Redesigning a minibinder against a DUF3303 protein

The surface our binder covers is a largely nonpolar helix face, together with the neighbouring strands and loops, on a DUF3303 domain-containing protein from Burkholderiales. Every structure and outcome here is a computational prediction, with no experimental measurement behind it.

Here is the target: MLFLLTNRTRAGLGAAQFGELAALAKAFYAAIPPGVEIRGEFAALDRTHNYTLLEAPDLETVQRIQAPFAPYTETTIVAVQEISGWTAS

And here is the 93-residue starting binder, our first lead: DIFAVLNEAVAKQSDPDRPLRAFLNLFGPASKDDKGRTIPAGLLRVKGRDKKGERRTFFYEIIVTEETEEEADEAFEEAIREAVKEAKEKLDQ

A model of the two together, with the target as the first chain:
């Protein structure tokens, strides 16, 4: 099941909080849970948001992955479907 | 442009037979500390093969604090270059 995650870093974080955020991100990339796959990662050119296309078994799995990040980011999760017809896949 | 600097650094350090790949999570430009200083932050992942052919991933937590956005971006870009170079040196050990 495909999910679009939109992340915005909370205002007012200091260097210590960014250190904590970086450590959480590192832990995720070092040990991606079974059944989870990163299908794409994008940064807004104005640096205001990040976007992740995530394959996961269900919404609960995505929510569990995102829960530790809540003090540092505002995240929305939307279940999505690829729109075909522009690529021969 | 931070991503242009990353791509240039990877191209400079990459070997055709053992290429480097890099991925940058940029945590956004929105944060200022209690003194109004800009704090760009991110996680850089550098991937490659060592001399034994084993896949390695190096993680670099990059957090800088400078008086202006321009100074902060320059420091962040230099940290990217240093991290990619260090990852390459470790792969070549």
């Amino acid at each position: 099941m495909l999910f679009l995650l939109t992340n915005r870093t909370r205002a007012g974080l200091g260097a210590a909080q960014f250190g904590e955020l970086a450590a959480l991100a590192k832990a995720f990339y070092a040990a991606i849970p079974p059944g989870v796959e990163i299908r794409g990662e994008f940064a807004a050119l104005d640096r205001t948001h990040n976007y992740t296309l995530l394959e996961a078994p269900d919404l609960e799995t995505v929510q569990r992955i995102q829960a530790p990040f809540a003090p540092y980011t505002e995240t929305t999760i939307v279940a999505v479907q690829e729109i075909s017809g522009w690529t021969a896949s | 442009d931070i991503f242009a600097v990353l791509n240039e650094a990877v191209a400079k350090q990459s070997d055709p037979d053992r290429p480097l790949r890099a991925f940058l999570n940029l945590f956004g430009p929105a944060s200022k500390d209690d003194k109004g200083r800009t704090i760009p932050a991110g996680l850089l992942r550098v991937k490659g093969r060592d001399k034994k052919g084993e896949r390695r991933t190096f993680f670099y937590e990059i957090i800088v604090t400078e008086e202006t956005e321009e100074e902060a971006d320059e420091a962040f870009e230099e940290a990217i270059r240093e991290a990619v170079k260090e990852a390459k040196e470790k792969l070549d050990q």

The binder lays its strands and a loop across target F18, A22, K26 and Y29, while its helices reach target R47. A script picks the changes, each time building on the current lead.

1. We begin with F to H at position 59 and E to P at position 61. In silico, affinity declines relative to the current lead. Binder F59 rests against target K26, Y29 and A30, but the smaller, more polar histidine keeps only K26. Proline still meets target A22, though it generally suits a strand poorly. Either change could be responsible.

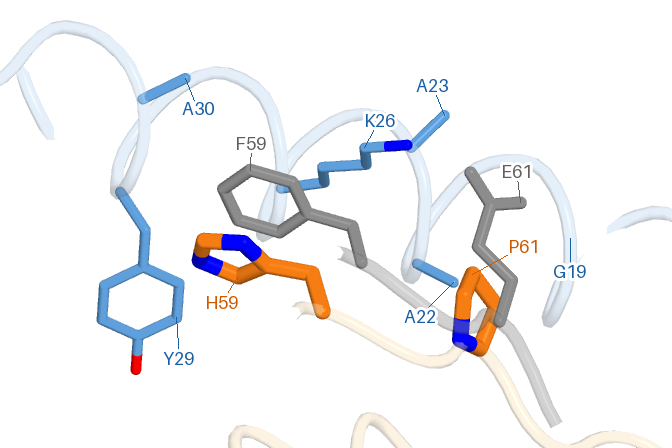
F to H at 59 and E to P at 61 near target A22, K26, Y29 and A30, with old side chains gray, new ones orange and target residues blue. These views use one predicted model apiece and draw its polar contacts as dashes; the text counts only contacts that most of the models share.

2. Next come L to Q at position 26 and F to S at position 27. Predicted engagement with the target fades sharply, and the model cannot place the binder reliably. In the lead, binder L26 lies against target R47 and F27 against target F18, L21 and A22, while their backbones hydrogen-bond to target N50 and T9, respectively. Polar replacements plausibly remove the packing that supports those bonds.

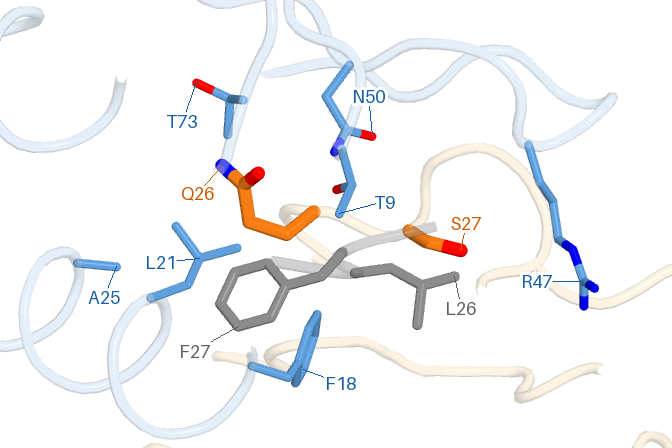
L to Q at 26 and F to S at 27, with target T9, F18, L21, R47 and N50.

3. Now take L to M at position 26 with R to H at position 45. In silico, these should lower affinity. Methionine keeps the backbone bond to target N50 but leaves target R47. Histidine still touches target Y29 but, being shorter and mostly uncharged, loses arginine's salt bridge to target E41. Binder F59 also slips off target A30.

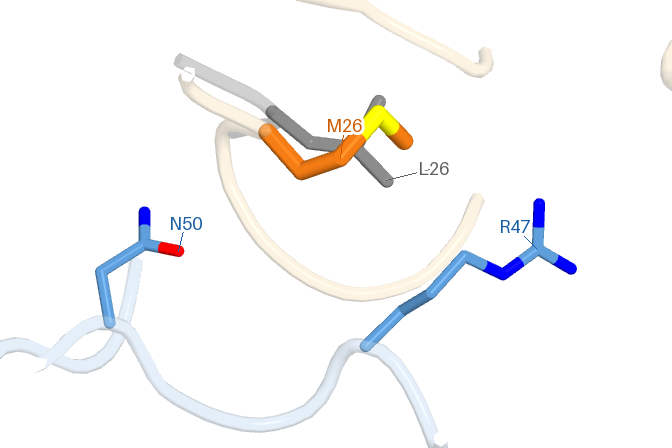
L to M at 26, with target R47 and N50.

4. This design has L to Y at position 43 and F to M at position 59. On this prediction, binding would be much weaker, and no dependable pose emerges. Binder L43 normally fits against target A25, K26 and Y29, beside F59. Tyrosine may crowd that spot, while methionine gives up a flat aromatic face.

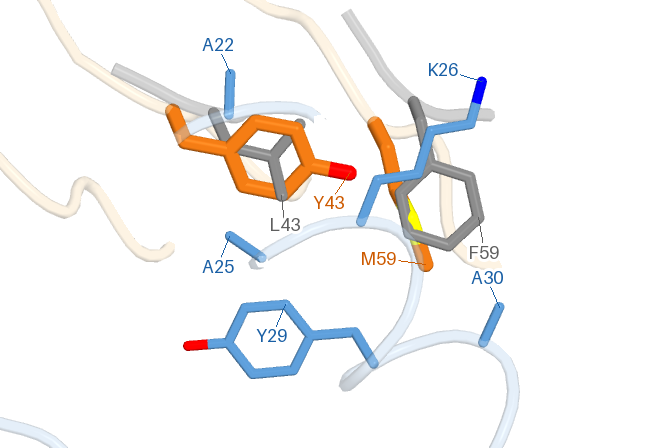
L to Y at 43 and F to M at 59, with target A25, K26, Y29 and A30.

5. Consider I to V at position 2 and D to E at position 73. The model suggests they may make the binder more potent than the current lead. Valine still packs against target R47, and glutamate keeps the salt bridge to it. The longer acid might reach the arginine more comfortably, but unchanged contacts cannot settle that. Both changes are carried forward.

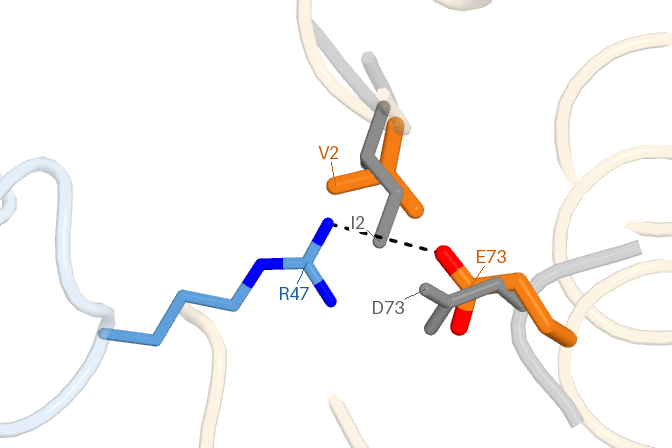
I to V at 2 and D to E at 73, with target R47.

6. Here we have A to F at position 41. Predicted binding strength seems far lower than for the current lead. The new ring keeps alanine's contact with target F18 and adds target A22. However, binder I39 loses target G14 and F18, and binder I63 loses target A15. I infer that bulk here props the neighbours away from the target.

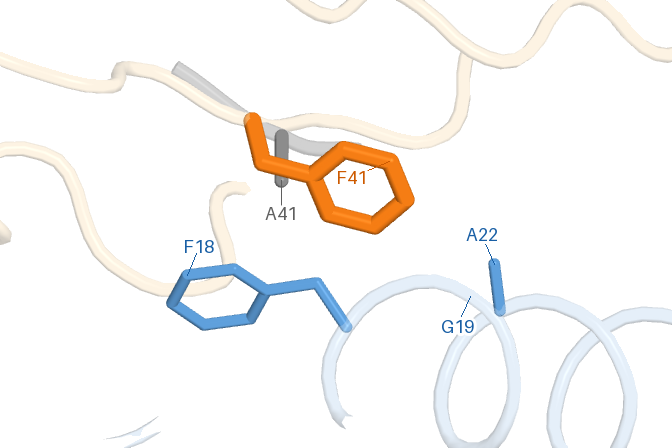
A to F at 41, with target F18, G19 and A22.

7. We move to F to L at position 3 and F to E at position 59. Computed affinity falls steeply. Leucine leaves target A43 and merely grazes target L45. Glutamate keeps target K26 but loses Y29 and A30, and binder N25 stops packing on target Y29. New contacts, including a salt bridge from binder E61 to target K26, apparently cannot make up for that.

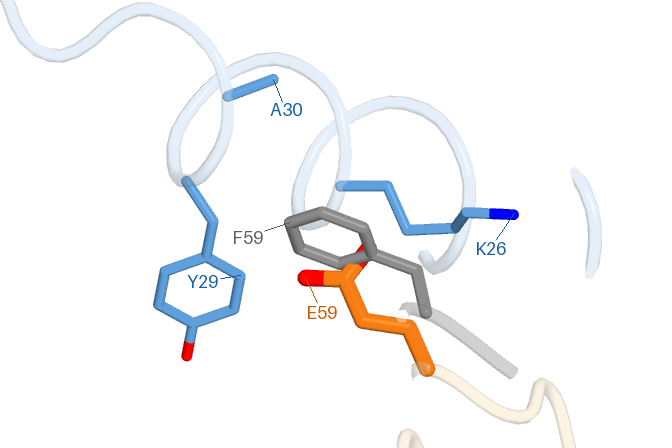
F to E at 59, with target K26, Y29 and A30.

8. Now for L to Q at position 43 and E to Q at position 73. Engagement is predicted to fade greatly, and the pose becomes uncertain. One glutamine puts a polar group where leucine meets target A25, K26 and Y29. The other removes the charge that pairs with target R47. We cannot separate their effects.

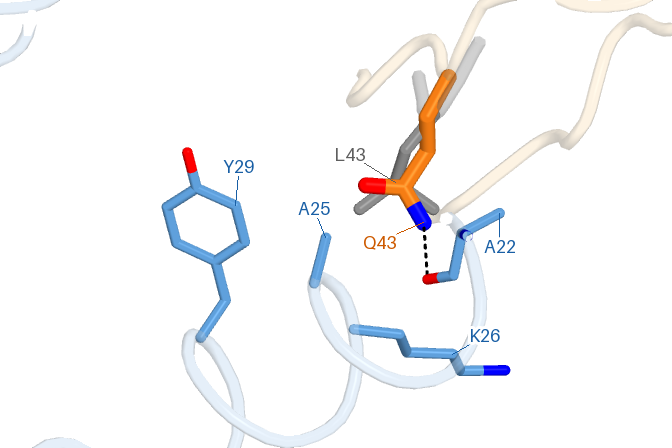
L to Q at 43, with target A22, A25, K26 and Y29.

9. The changes here are A to T at position 41 and F to W at position 59. In silico, they should lower affinity substantially. Threonine still touches target F18, and tryptophan keeps target K26 and Y29 but misses A30. Binder N25 loses its hydrogen bond and packing with target Y29, and binder F27 leaves target A22. Despite gains elsewhere, the larger side chains seem to unsettle the fit.

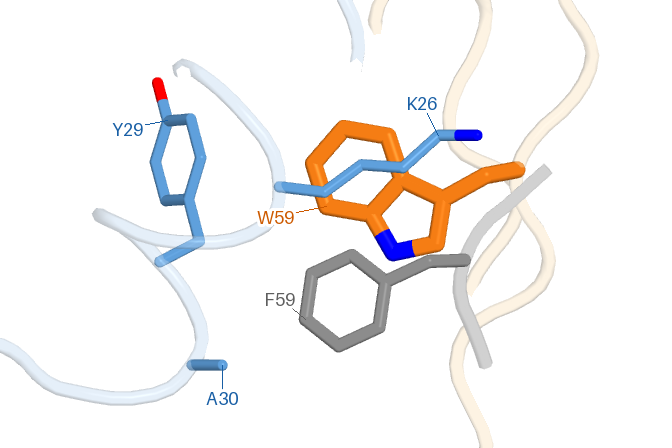
F to W at 59, with target K26, Y29 and A30.

10. This design combines V to I at position 2, F to Y at position 27 and R to F at position 45. Predicted binding would be much weaker, with no trustworthy pose. Isoleucine simply restores the starting residue beside target R47, so suspicion falls on the others. Tyrosine brings a hydroxyl to the nonpolar patch at target F18 and L21, and phenylalanine cannot pair with target E41.

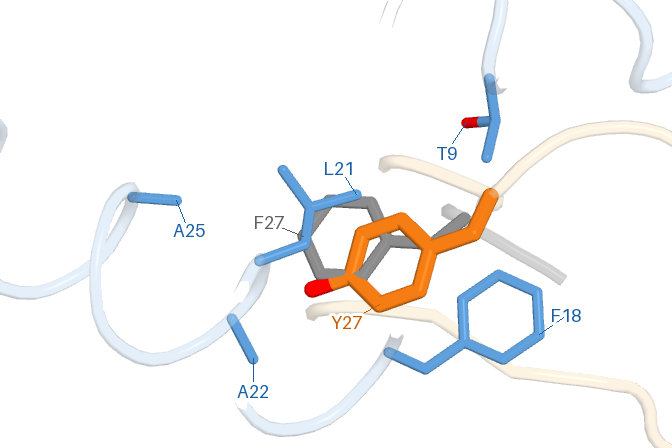
F to Y at 27, with target T9, F18, L21, A22 and A25.

11. Take A to L at position 41 with E to R at position 73. By the model's estimate, these may leave the binder far less potent. Leucine touches target F18, but binder I39 loses target G14 and F18, echoing design 6. Arginine puts a positive charge where an acid paired with target R47 and finds no stable contact. Binder V2 also leaves target R47.

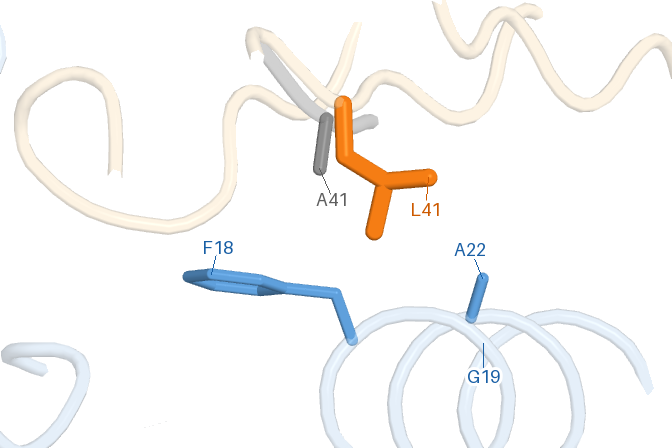
A to L at 41, with target F18, G19 and A22.

12. Next is R to Y at position 45. Computed binding strength seems far below the current lead's. Tyrosine preserves packing on target Y29, but the salt bridge to target E41 disappears, and binder F59 loses target A30. This change stands alone, so it is our best evidence that the position needs arginine's charge and reach, in line with designs 3 and 10.

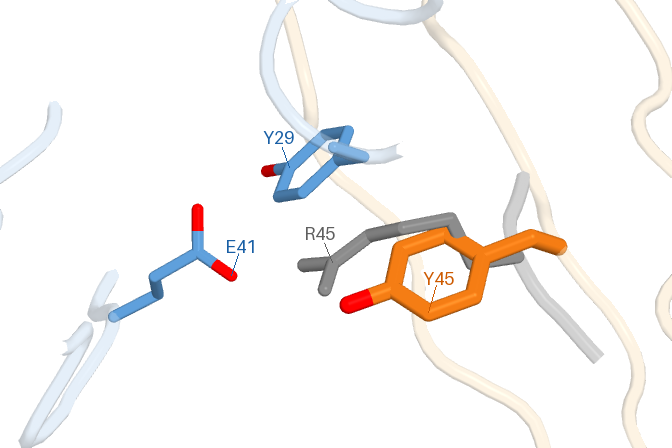
R to Y at 45, with target Y29 and E41.

13. We turn to F to I at position 3 and N to D at position 25. In silico, affinity drops. Isoleucine gives up target A43 and finds no lasting substitute. Aspartate keeps asparagine's hydrogen bond and packing with target Y29, but it places a negative charge near target E41, where repulsion is a plausible cost.

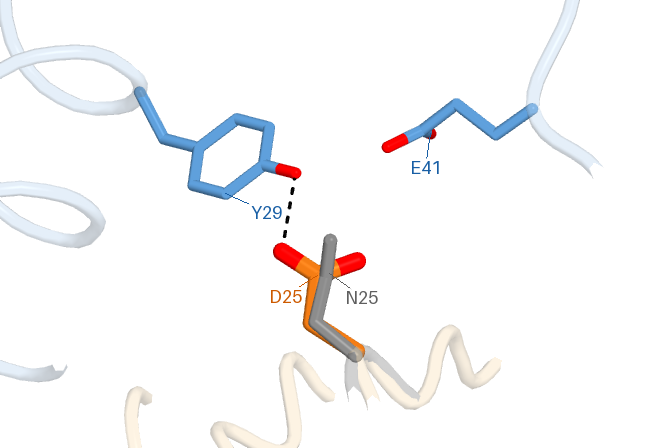
N to D at 25, with target Y29 and E41.

14. Here is I to V at position 63. Predicted engagement likely remains steady. Valine, one carbon smaller, still reaches target A15 and F18. Binder I39 gains target A15, and binder E61 forms a salt bridge with target K26, without evident benefit. We keep the current lead.

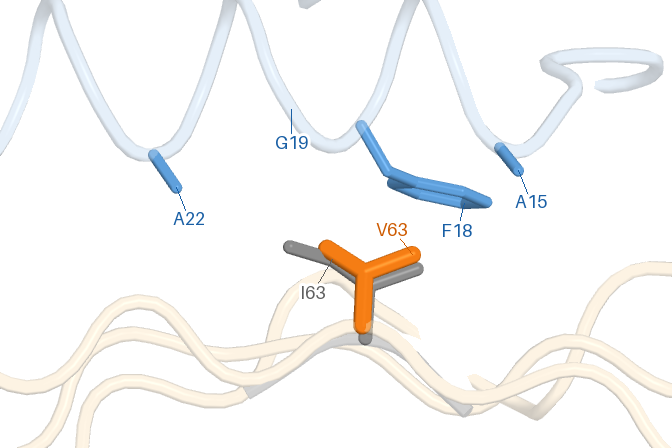
I to V at 63, with target A15, F18, G19 and A22.

15. Now we pair I to P at position 39 with L to E at position 43. In silico, affinity should fall a long way, and the binder has no convincing placement. Binder I39 covers target G14 and F18, and proline may distort its strand. Glutamate brings a charge to the nonpolar contact with target A25 and Y29, which nearby target K26 may not offset.

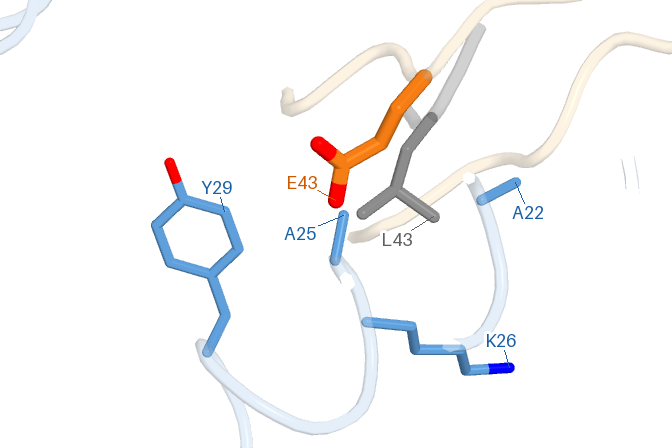
L to E at 43, with target A22, A25, K26 and Y29.

16. Consider S to A at position 31. On this prediction, binding would be stronger. In the current lead, serine only brushes target R10 and F18. Alanine settles against target F18, and binder I39 gains target A15. Removing the hydroxyl probably suits the nonpolar ring. This becomes the current lead.

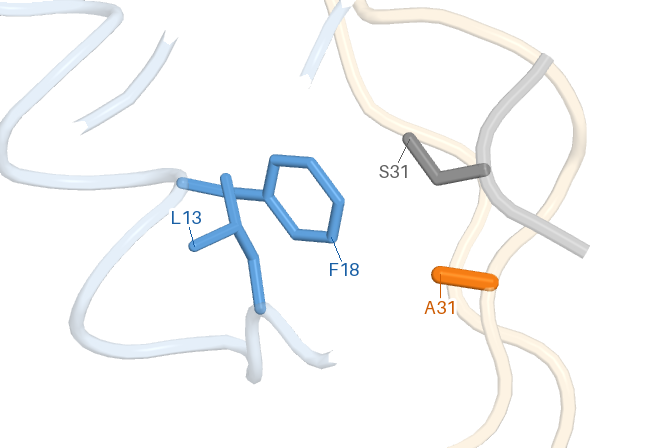
S to A at 31, with target L13 and F18 and the old binder laid onto the new pose.

17. This design has A to P at position 30, F to I at position 58 and I to V at position 63. Together they may raise predicted potency. Proline newly skims target R47 and could stiffen its loop, position 58 stays out of steady contact, and valine keeps target A15 and F18. Binder E61 gains target A23 and K26, including the salt bridge, while binder F3 loses target A43. Valine alone was neutral earlier, and no single change can take the credit. All three are carried forward.

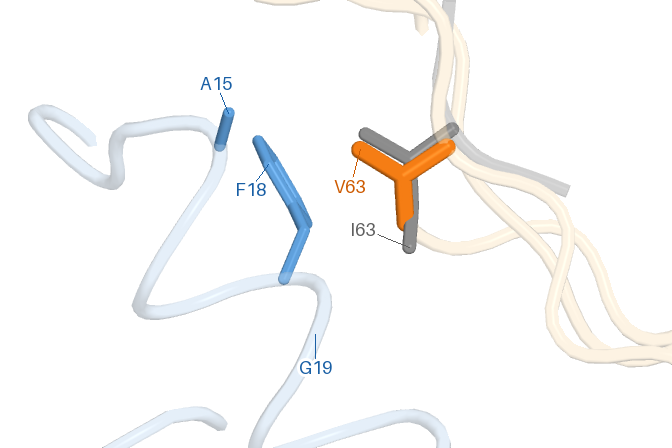
I to V at 63, with target A15, F18 and G19.

18. Next are P to V at position 40 and E to K at position 66. Modelled binding strength seems higher than for the current lead. Neither position holds a steady target contact before or after, yet binder F27 gains target A25. Any benefit is presumably indirect, perhaps because valine suits a strand better than proline. We keep both changes.

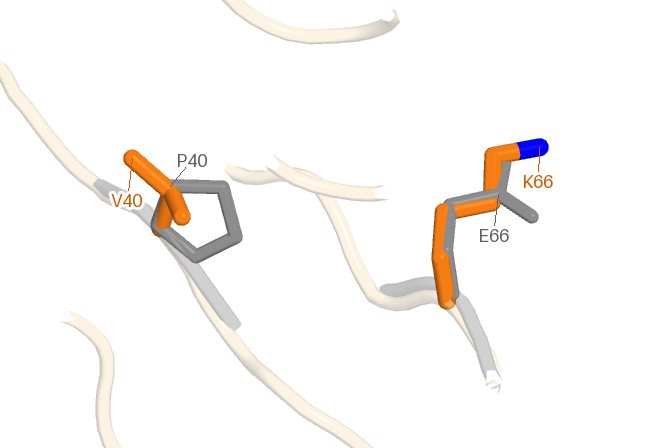
P to V at 40 and E to K at 66, with no target residue close enough to be drawn.

19. Now take G to Q at position 28, P to R at position 29 and I to S at position 39. Computed affinity declines sharply. Where glycine only grazes target T9 and R47, glutamine packs on target R8 and T9. Arginine keeps proline's packing on target R47 and adds a backbone hydrogen bond to it. Serine, however, retains target F18 while losing G14 and A15. That lost cover, or a reshaped loop, may outweigh the additions.

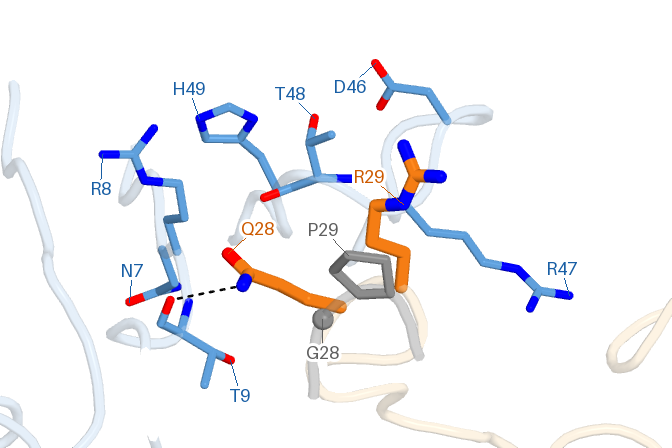
G to Q at 28 and P to R at 29, with target R8, T9, D46 and R47.

The best overall is design 18, which accumulates the changes from designs 5, 16, 17 and 18. It has a confidently modelled interface and is predicted to bind far better than the start.

Its sequence is: DVFAVLNEAVAKQSDPDRPLRAFLNLFGPPAKDDKGRTIVAGLLRVKGRDKKGERRTIFYEIVVTKETEEEAEEAFEEAIREAVKEAKEKLDQ

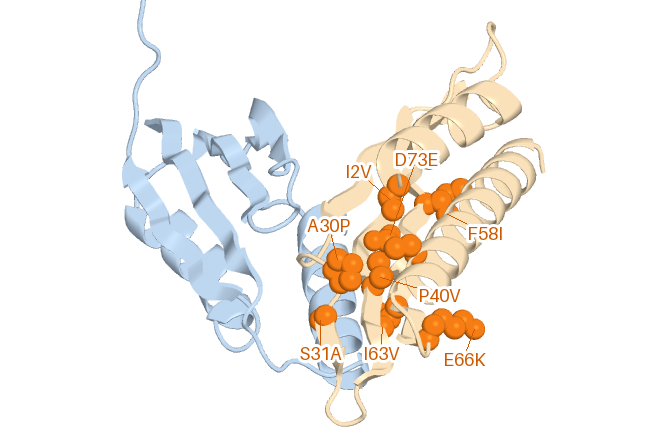
The whole final complex, with the target pale blue, the binder pale orange and side chains that differ from the start as orange spheres.

So what does this target want? The predictions favor close nonpolar packing around target F18, from binder F27 and I39, small alanines at 31 and 41, and valine or isoleucine at 63. Further along the helix, they favor binder L43 and F59 against target K26 and Y29, with neutral N25 hydrogen-bonding to that tyrosine. Binder L26 and P29 rest on target R47, and the backbone of L26 bonds to target N50.

They also favor matched charges: binder R45 for target E41, and an acid at binder 73 for target R47. Binder E61 pairs with target K26, though that bridge also appears in designs that fare no better or worse.

The predictions argue against bulk at binder position 41 and against losing the arginine at 45, each tested alone. With less certainty, since the changes came in groups, they discourage polar replacements at 27, 39 and 43, swaps of F59, an acid at 25 and loss of the acid at 73.